# Mutations at the interface of a minibinder with RfaH

The target was the NusG-family transcriptional activator RfaH from Methylacidiphilum.

Target sequence: MEKRWSEQSFWYCLSIQPKKEKLAVENLKKENIEVFFPQFQYQKIRSRKTSLVLEPLFPGYLFAKFNLYSKLTFVRSTKGVRKVVHFGSSYPVIPDSFIEELRIQFGEEGIKTIRERIDVGSTINIAEGPFQGYSCIVLGFIPAKERVRVLLEWLGRAVQIEVNLKEIAANGLTLFKKDMEMTDR

Starting binder sequence: MKKEIIKLLILLIFFFILYEEYEKKTGNKEKIERVEEIGKKFIRAAENGDEKKAEELLKEAIKIISQ

Predicted starting complex, target first:
């Protein structure tokens, strides 16, 4: 067992029960655990009603900084928290620089206000990185106008992720429209 | 200037999602353990800012998951 775990707090990723993100954040903060939960904020018009909506950048996930040795059991038992993300017995640490970059983009409170949302239904191909060549379907635009929620095919099932729109668009986008062609790069 | 960090974070969250879905749906413990080891290496590569190695490791994990 590494001594740095017993002496230091690190950032970890938490998996959250569906629609329980706010509850989990509230409960963790009440116990003085530092939390970062990046969200977009926008107004939604439904019929004649306008409401303020907060939509997570990473639906079902948020970040918390704590000492794994002393706090793991408390954190994973917190109402709203499904688990602390781990690979077997290993709980990956999220580098501080990743959280710092998210704070730059979303502010210290983690809430970025946007004006509009794009419709779903487009199919795109992720042209860069390890997803290159995989088919995906655009499920929606995260209201920050720079995030796209996408669905990837994996093991005969769809896996939802959110990808920066600029990364998708900047490649002249080899978008895999509905025909799933890979000729555009 | 920091777009590489955001890209690595997106890839990391995607890795978590893929791993979690695979672990739930498969009974193949040997493949799960292989993906776990790749995940540990992926985290180290991401911490070091080694984007190319992180991408290679994610591709390796996807290949195992897709078999």
């Amino acid at each position: 067992m590494e001594k740095r775990w017993s002496e230091q707090s690190f950032w970890y990723c938490l998996s959250i029960q569906p629609k329980k993100e706010k509850l989990a954040v509230e409960n963790l903060k009440k116990e003085n655990i530092e939390v970062f939960f990046p969200q977009f904020q926008y107004q939604k018009i439904r019929s004649r009603k306008t409401s303020l909506v907060l939509e997570p950048l990473f639906p079902g996930y948020l970040f918390a900084k704590f000492n794994l040795y002393s706090k793991l059991t408390f954190v994973r038992s917190t109402k709203g928290v499904r688990k602390v993300v781990h690979f077997g017995s290993s709980y990956p640490v999220i580098p501080d620089s990743f959280i710092e970059e998210l704070r730059i983009q979303f502010g210290e409170e983690g809430i970025k206000t946007i004006r509009e949302r794009i419709d779903v239904g487009s199919t795109i191909n992720i042209a860069e990185g390890p997803f290159q060549g995989y088919s995906c379907i655009v499920l929606g635009f995260i209201p920050a106008k720079e995030r796209v929620r996408v669905l990837l095919e994996w093991l005969g099932r769809a896996v939802q992720i959110e990808v920066n729109l600029k990364e998708i668009a900047a490649n002249g986008l080899t978008l895999f429209k509905k025909d799933m062609e890979m000729t555009d790069r | 200037m920091k777009k590489e960090i955001i890209k690595l974070l997106i890839l990391l969250i995607f890795f978590f999602i893929l791993y979690e879905e695979y672990e739930k749906k498969t009974g193949n413990k040997e493949k799960i353990e292989r993906v776990e080891e790749i995940g540990k290496k992926f985290i180290r590569a991401a911490e070091n800012g080694d984007e190319k190695k992180a991408e290679e490791l994610l591709k390796e994990a996807i290949k195992i998951i897709s078999q």

Every structure and outcome described here was predicted computationally, and none was tested by experiment.

## 1. E21P and I43M

Given the binder mutations E21P and I43M, the model expected greatly diminished binding. E21, in helix 1, had formed a salt bridge with target R157, and I43, in helix 2, had rested against target P92. The mutant could not be placed reliably on the target. Proline removes the charge and interrupts helical hydrogen bonding, making it the likelier cause, although its effect was not isolated. The starting binder remained the working design.

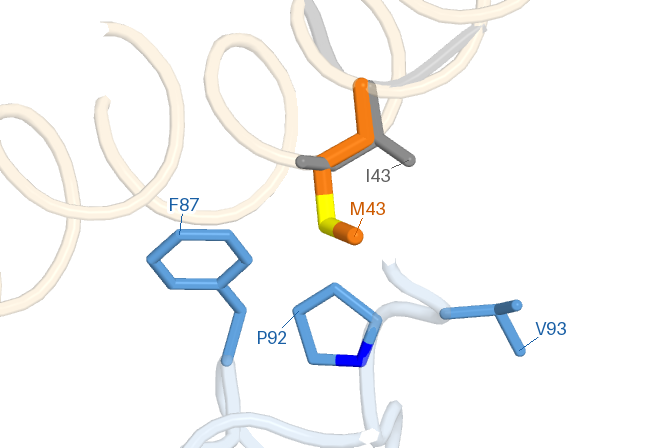
I43M near target F87, P92 and V93, with the mutant overlaid on the earlier pose (old side chain gray, new one orange, target residues blue). Here and below, any dashes link polar atoms that lie close in one sampled model; some don't hold up in repeat predictions, and the text doesn't count them.

## 2. L8Q and E20D

Introducing L8Q and E20D into helix 1 lowered the predicted affinity. L8 had packed against target F98, which the polar glutamine only grazed. E20 had formed a hydrogen bond with target Y61 and a salt bridge with R82. In a shifted pose, D20 hydrogen-bonded to target S15 and Y61 and paired with K83 instead, while binder E21 also bonded to Y61. The new polar contacts may not have compensated for poorer hydrophobic packing, and neither mutation was kept.

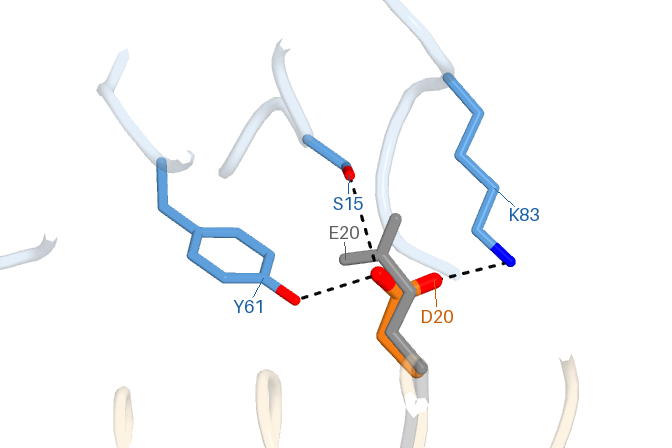
E20D beside target S15, Y61 and K83, with the old binder overlaid on the new pose.

## 3. K2V and E47M

With K2V and E47M in the binder, the modelled complex was likely much looser than with the working design. K2, at the start of helix 1, had lain at the fringe of target E101, and E47, in helix 2, had packed against target P95. No dependable pose emerged, and these modest contacts did not explain so large a loss. Both mutations were discarded.

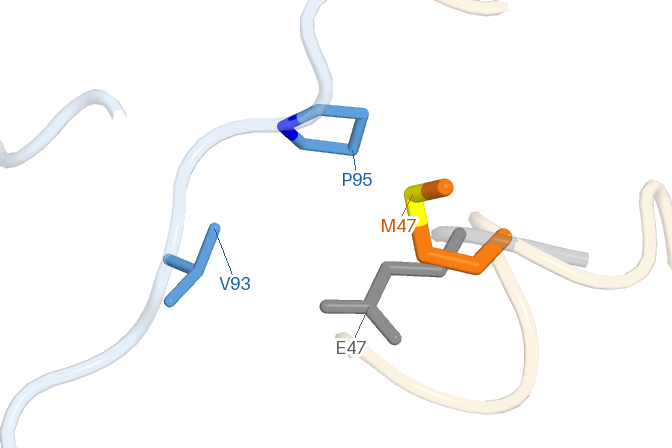
E47M near target V93 and P95, with the mutant overlaid on the earlier pose.

## 4. L11I

Incorporating L11I into helix 1 reduced the computed affinity. Leucine had packed against target F131, whereas isoleucine held no lasting contact with the target. The pose moved, and binder A46 lost its contact with target F98. Because the two side chains are isomers, shape probably mattered: isoleucine branches nearer the backbone and may have been unable to reach the ring. L11 was retained.

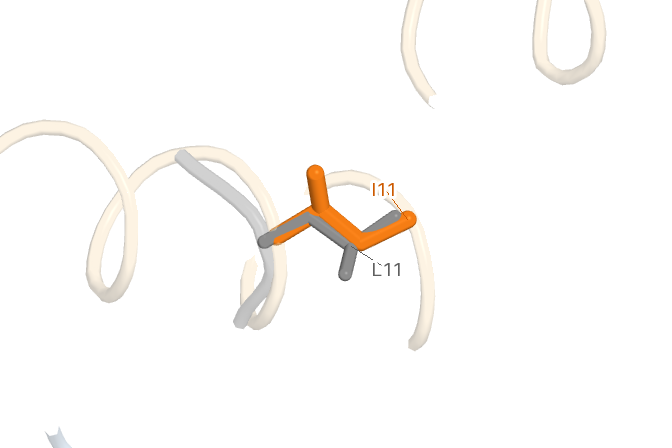
L11I, with the old binder overlaid on the new pose and no target residue near enough to be drawn.

## 5. A46W and E47V

After A46W and E47V in helix 2, predicted binding was far weaker. A46 had sat against target F98 and E47 against target P95, but the mutant had no reliable placement. Tryptophan may have overcrowded a space suited to a methyl group, and valine is a poorer helix former than glutamate. Their effects could not be separated, and neither was kept.

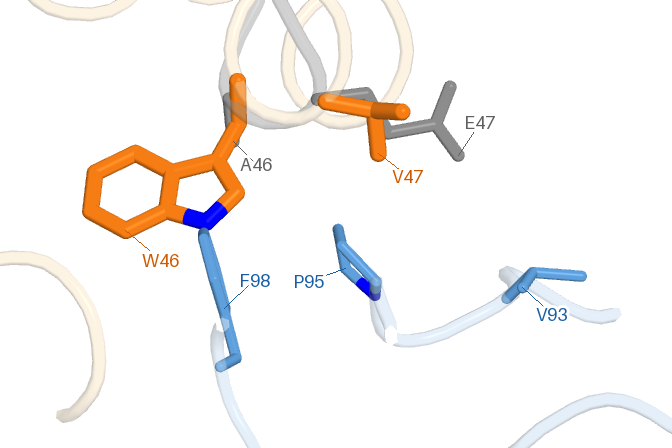
A46W and E47V near target V93, P95 and F98, with the mutant overlaid on the earlier pose.

## 6. L18W and I62Y

L18W with I62Y greatly weakened predicted binding. L18, in helix 1, had packed against target W154, while I62, in helix 3, had made no persistent target contact. The model found no convincing arrangement for the complex. Two larger aromatic side chains could have crowded either the interface or the binder's own helices, and the pair was dropped.

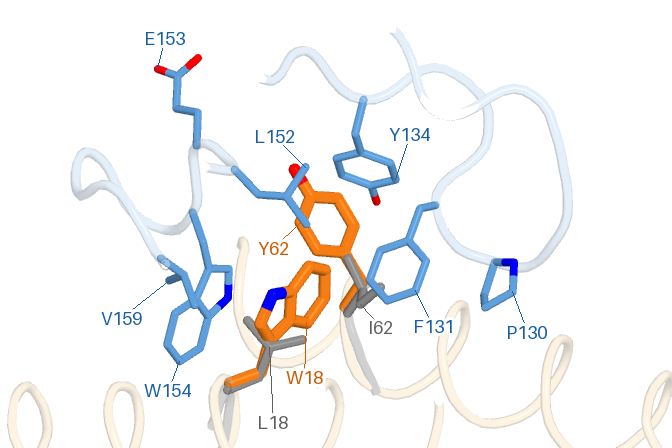
L18W and I62Y near target F131, Y134, L152 and W154, with the mutant overlaid on the earlier pose.

## 7. K7Y and E20Y

Given K7Y and E20Y in helix 1, the model expected sharply diminished binding. K7 had no regular partner on the target, but E20 had engaged target Y61, R82 and K83. The mutant's pose was too uncertain to interpret. Tyrosine is bulky and uncharged, so it plausibly could not replace a carboxylate beside two basic residues, though K7Y may have contributed. The working design was unchanged.

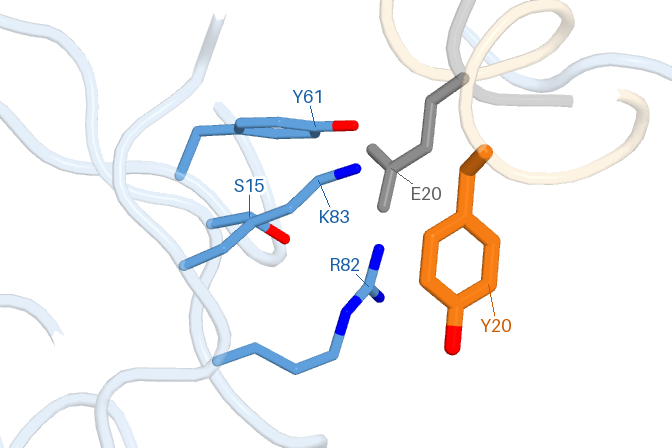
E20Y near target S15, Y61, R82 and K83, with the mutant overlaid on the earlier pose.

## 8. K3E and K24D

Introducing K3E and K24D into helix 1 raised the predicted affinity. K24 had placed a positive charge close to target R82, whereas D24 lightly touched R82 and K83. E3 brushed target N164, where K3 had lacked a consistent contact, and binder E47 lost its packing on target P95. Relief of repulsion at the basic patch was a plausible explanation, although neither mutation was tested alone. Both entered the working design.

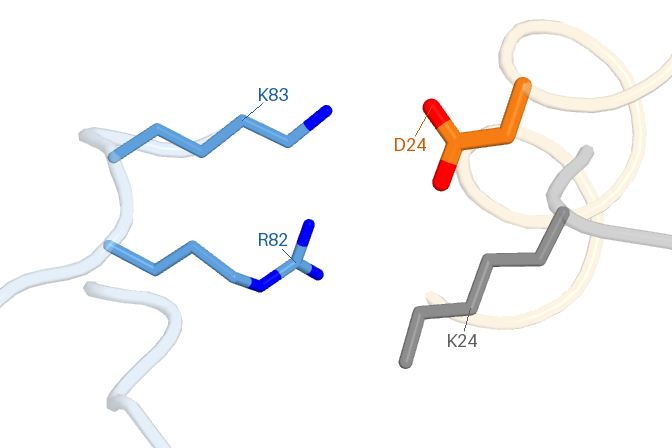
K24D beside target R82 and K83.

## 9. K7E and I13M

With K7E and I13M in helix 1, the modelled complex was likely tighter than with the working design. I13 had packed against target F58 and F63, and M13 reached C13 and Y61 as well. Neither residue at position 7 held a stable target contact. As the pose shifted, binder I6 met target Q105 and binder L12 left target I94. Long, flexible methionine may have filled the aromatic pocket better, though the charge reversal could also have helped. Both mutations were carried forward.

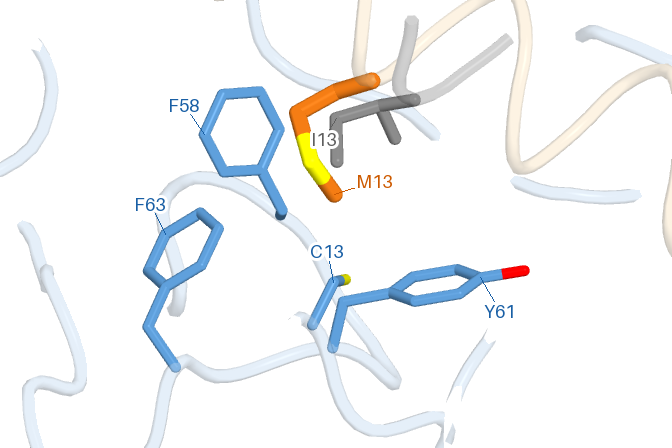
I13M among target C13, F58, Y61 and F63.

## 10. L12T

Incorporating L12T into helix 1 boosted the computed affinity. Leucine had packed against target F98, while the smaller threonine only skimmed I94 and F98. Binder L58 gained a contact with target P130, and binder E20 lost its packing on target Y61. These contacts did not readily explain the gain, although less bulk may have let the helices settle more comfortably. T12 joined the working design.

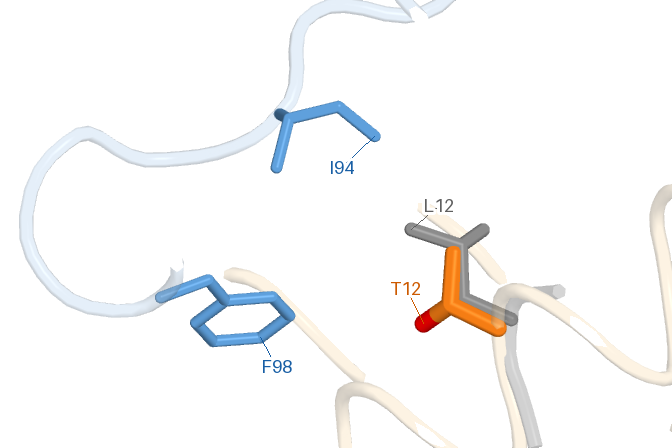
L12T beside target I94 and F98.

## 11. I10F

After I10F in helix 1, predicted binding was about the same. Isoleucine had lain against target E162, whereas phenylalanine packed against target L57, F58 and I161. Binder L11, however, lost contact with target P130. The ring found hydrophobic neighbours, but that benefit may have been offset elsewhere. I10 was retained.

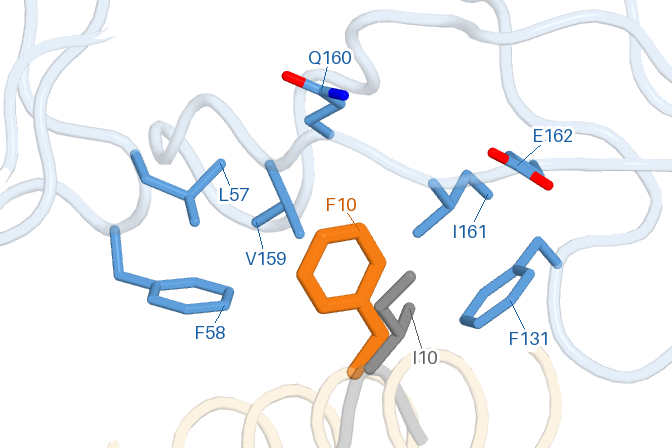
I10F among target L57, F58, I161 and E162.

## 12. I5W and M13I

I5W with M13I, both in helix 1, severely weakened predicted binding. I5 had contacted target F98 and E101, but tryptophan kept only F98. Returning to isoleucine at position 13 preserved target C13, F58 and F63 and gave up Y61. Binder E23 lost its salt bridge with target K83, while binder I65 met target W154. The result was consistent with a preference for methionine, but the bulky tryptophan could equally have been responsible. Neither mutation was adopted.

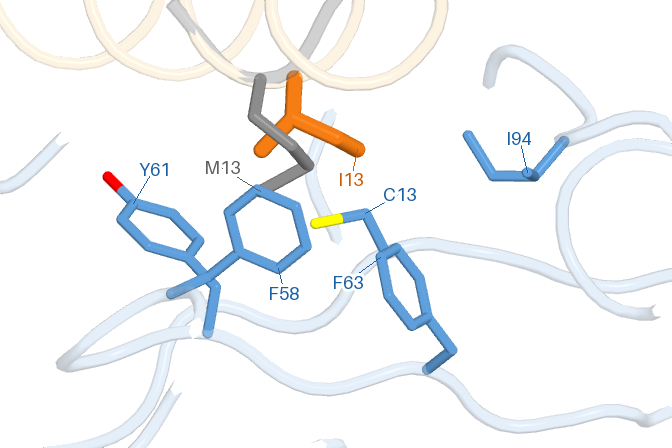
M13I among target C13, F58, Y61, F63 and I94.

## 13. E3Q and F16V

Given E3Q and F16V in helix 1, the model expected diminished binding. In the working design, E3 formed a salt bridge with target K145, a contact that neutral glutamine lost. F16 had spanned target C13, V85, F87, P92 and I94, while valine reached only Y61 and V85. Binder E20 traded its hydrogen bond to target Y61 for packing and no longer lay against K83. An underfilled hydrophobic pocket and the missing charge may both have mattered, and the mutations were set aside.

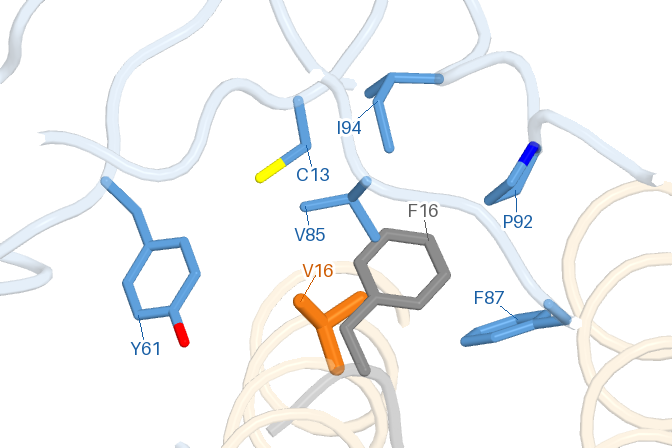
F16V among target C13, Y61, V85, F87, P92 and I94.

## 14. K2H and F14L

Introducing K2H and F14L into helix 1 left the predicted affinity essentially unchanged. Histidine kept lysine's packing against target E101 and added a hydrogen bond. F14 had contacted target F131, L152 and W154, whereas leucine had no enduring partner. The pose shifted, and binder L11 and E55 both left target P130. Either the new bond compensated or these contacts contributed little. The working design stayed as it was.

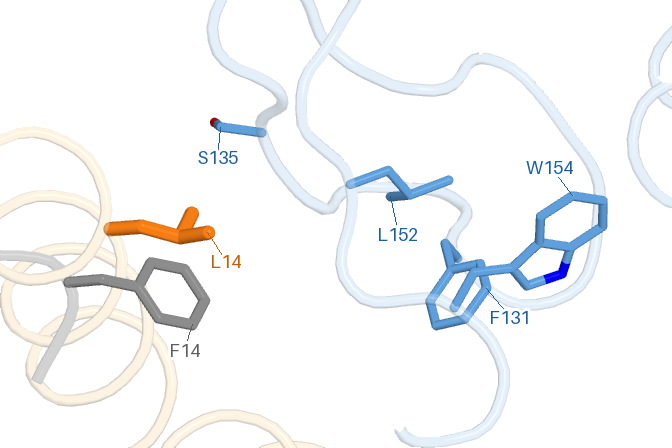
F14L near target F131, S135, L152 and W154.

## 15. I6R and E20D

With I6R and E20D in helix 1, the modelled complex was likely looser than with the working design. I6 had packed against target E101 and Q105. Arginine kept Q105 and formed salt bridges with E101 and E162, but came near the positive target R147. D20 preserved glutamate's hydrogen bonds to target S15 and Y61 and its salt bridges with R82 and K83. Repulsion at position 6, or aspartate's shorter reach, may have outweighed the added ion pairs. Neither mutation was kept.

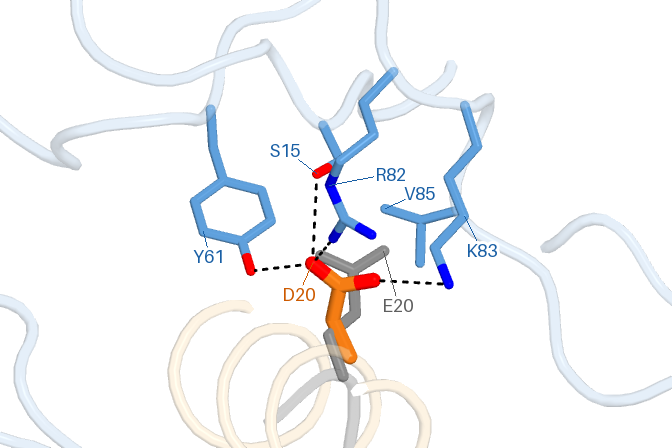
E20D beside target S15, Y61, R82, K83 and V85.

## 16. E20S

Incorporating E20S into helix 1 greatly reduced the computed affinity. Serine merely rested against target Y61, losing the hydrogen bonds to S15 and Y61 and the salt bridges with R82 and K83. Binder E21 also left target L155. This single mutation isolated the importance of position 20 and suggested that a small, neutral side chain could not sustain its polar network. E20 was retained.

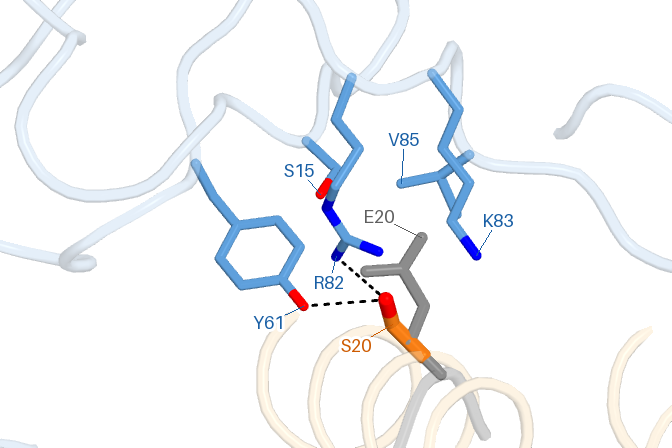
E20S beside target S15, Y61, R82, K83 and V85.

## 17. L9I and E51K

After L9I and E51K, predicted binding was stronger. In helix 1, I9 packed against the same target residues as leucine had: F58, F98 and L102. Position 51, in helix 3, held no steady target contact before or after. The contacts therefore left the gain unexplained, though a subtly better fit or altered surface charge was possible. Both mutations were carried into the working design.

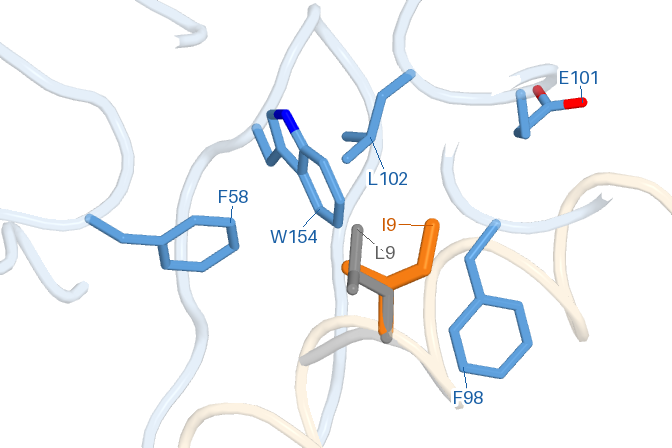
L9I near target F58, F98 and L102, with the old binder overlaid on the new pose.

## 18. I10L and E20F

I10L with E20F, both in helix 1, greatly weakened predicted binding. I10 had by now packed against target F58, L152 and I161, of which leucine kept only F58. F20 lay against target K83, V85 and H86 without any of glutamate's hydrogen bonds or salt bridges. The pose moved, and binder I9 lost target F58. As with serine, loss of the carboxylate was a likely cause, perhaps compounded by poorer packing at position 10. Both mutations were discarded.

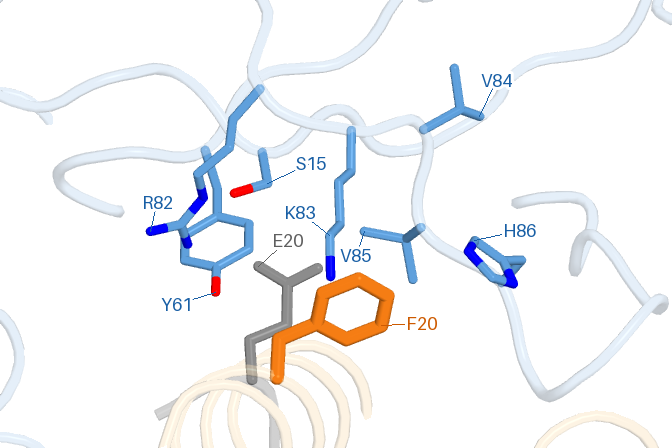
E20F near target S15, Y61, R82, K83, V85 and H86.

## What the predictions favored

The best binder was design 17, carrying K3E, K7E, L9I, L12T, I13M, K24D and E51K. Its interface was modelled with confidence, and its predicted binding was far stronger than that of the starting design.

Final binder sequence: MKEEIIELIILTMFFFILYEEYEDKTGNKEKIERVEEIGKKFIRAAENGDKKKAEELLKEAIKIISQ

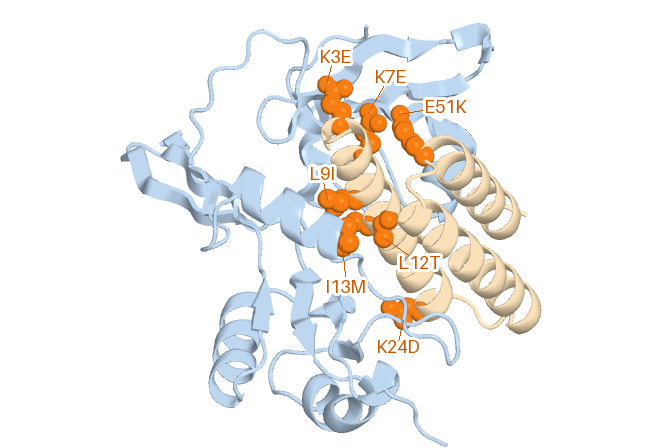
The final complex, with the target pale blue, the binder pale orange and side chains differing from the start as orange spheres.

The predictions favored a hydrophobic face along binder helix 1. Aliphatic I5, L8 and I9 covered target F98, flexible M13 reached among target C13, F58, Y61 and F63, and aromatic F16 filled the pocket around target V85, F87, P92 and I94. Helix 2 supported this face, with I43 against target P92 and the small A46 against F98. Shape seemed to count for more than bulk: leucine was preferred to isoleucine at binder position 11, threonine to leucine at 12, and phenylalanine at 10 offered no advantage.

The end of helix 1 was best kept acidic. Binder E20 hydrogen-bonded to target S15 and Y61 and, supported by E23 and D24, paired with the target's R82 and K83 patch. Every design that replaced E20 fared worse, even with aspartate, although only serine was tested alone.

The predictions therefore argued most clearly against removing that carboxylate. On the less certain evidence of paired mutations, they also disfavored positive charge facing target R82, a small residue at binder position 16, proline within helix 1, and tryptophan at binder positions 5, 18 or 46.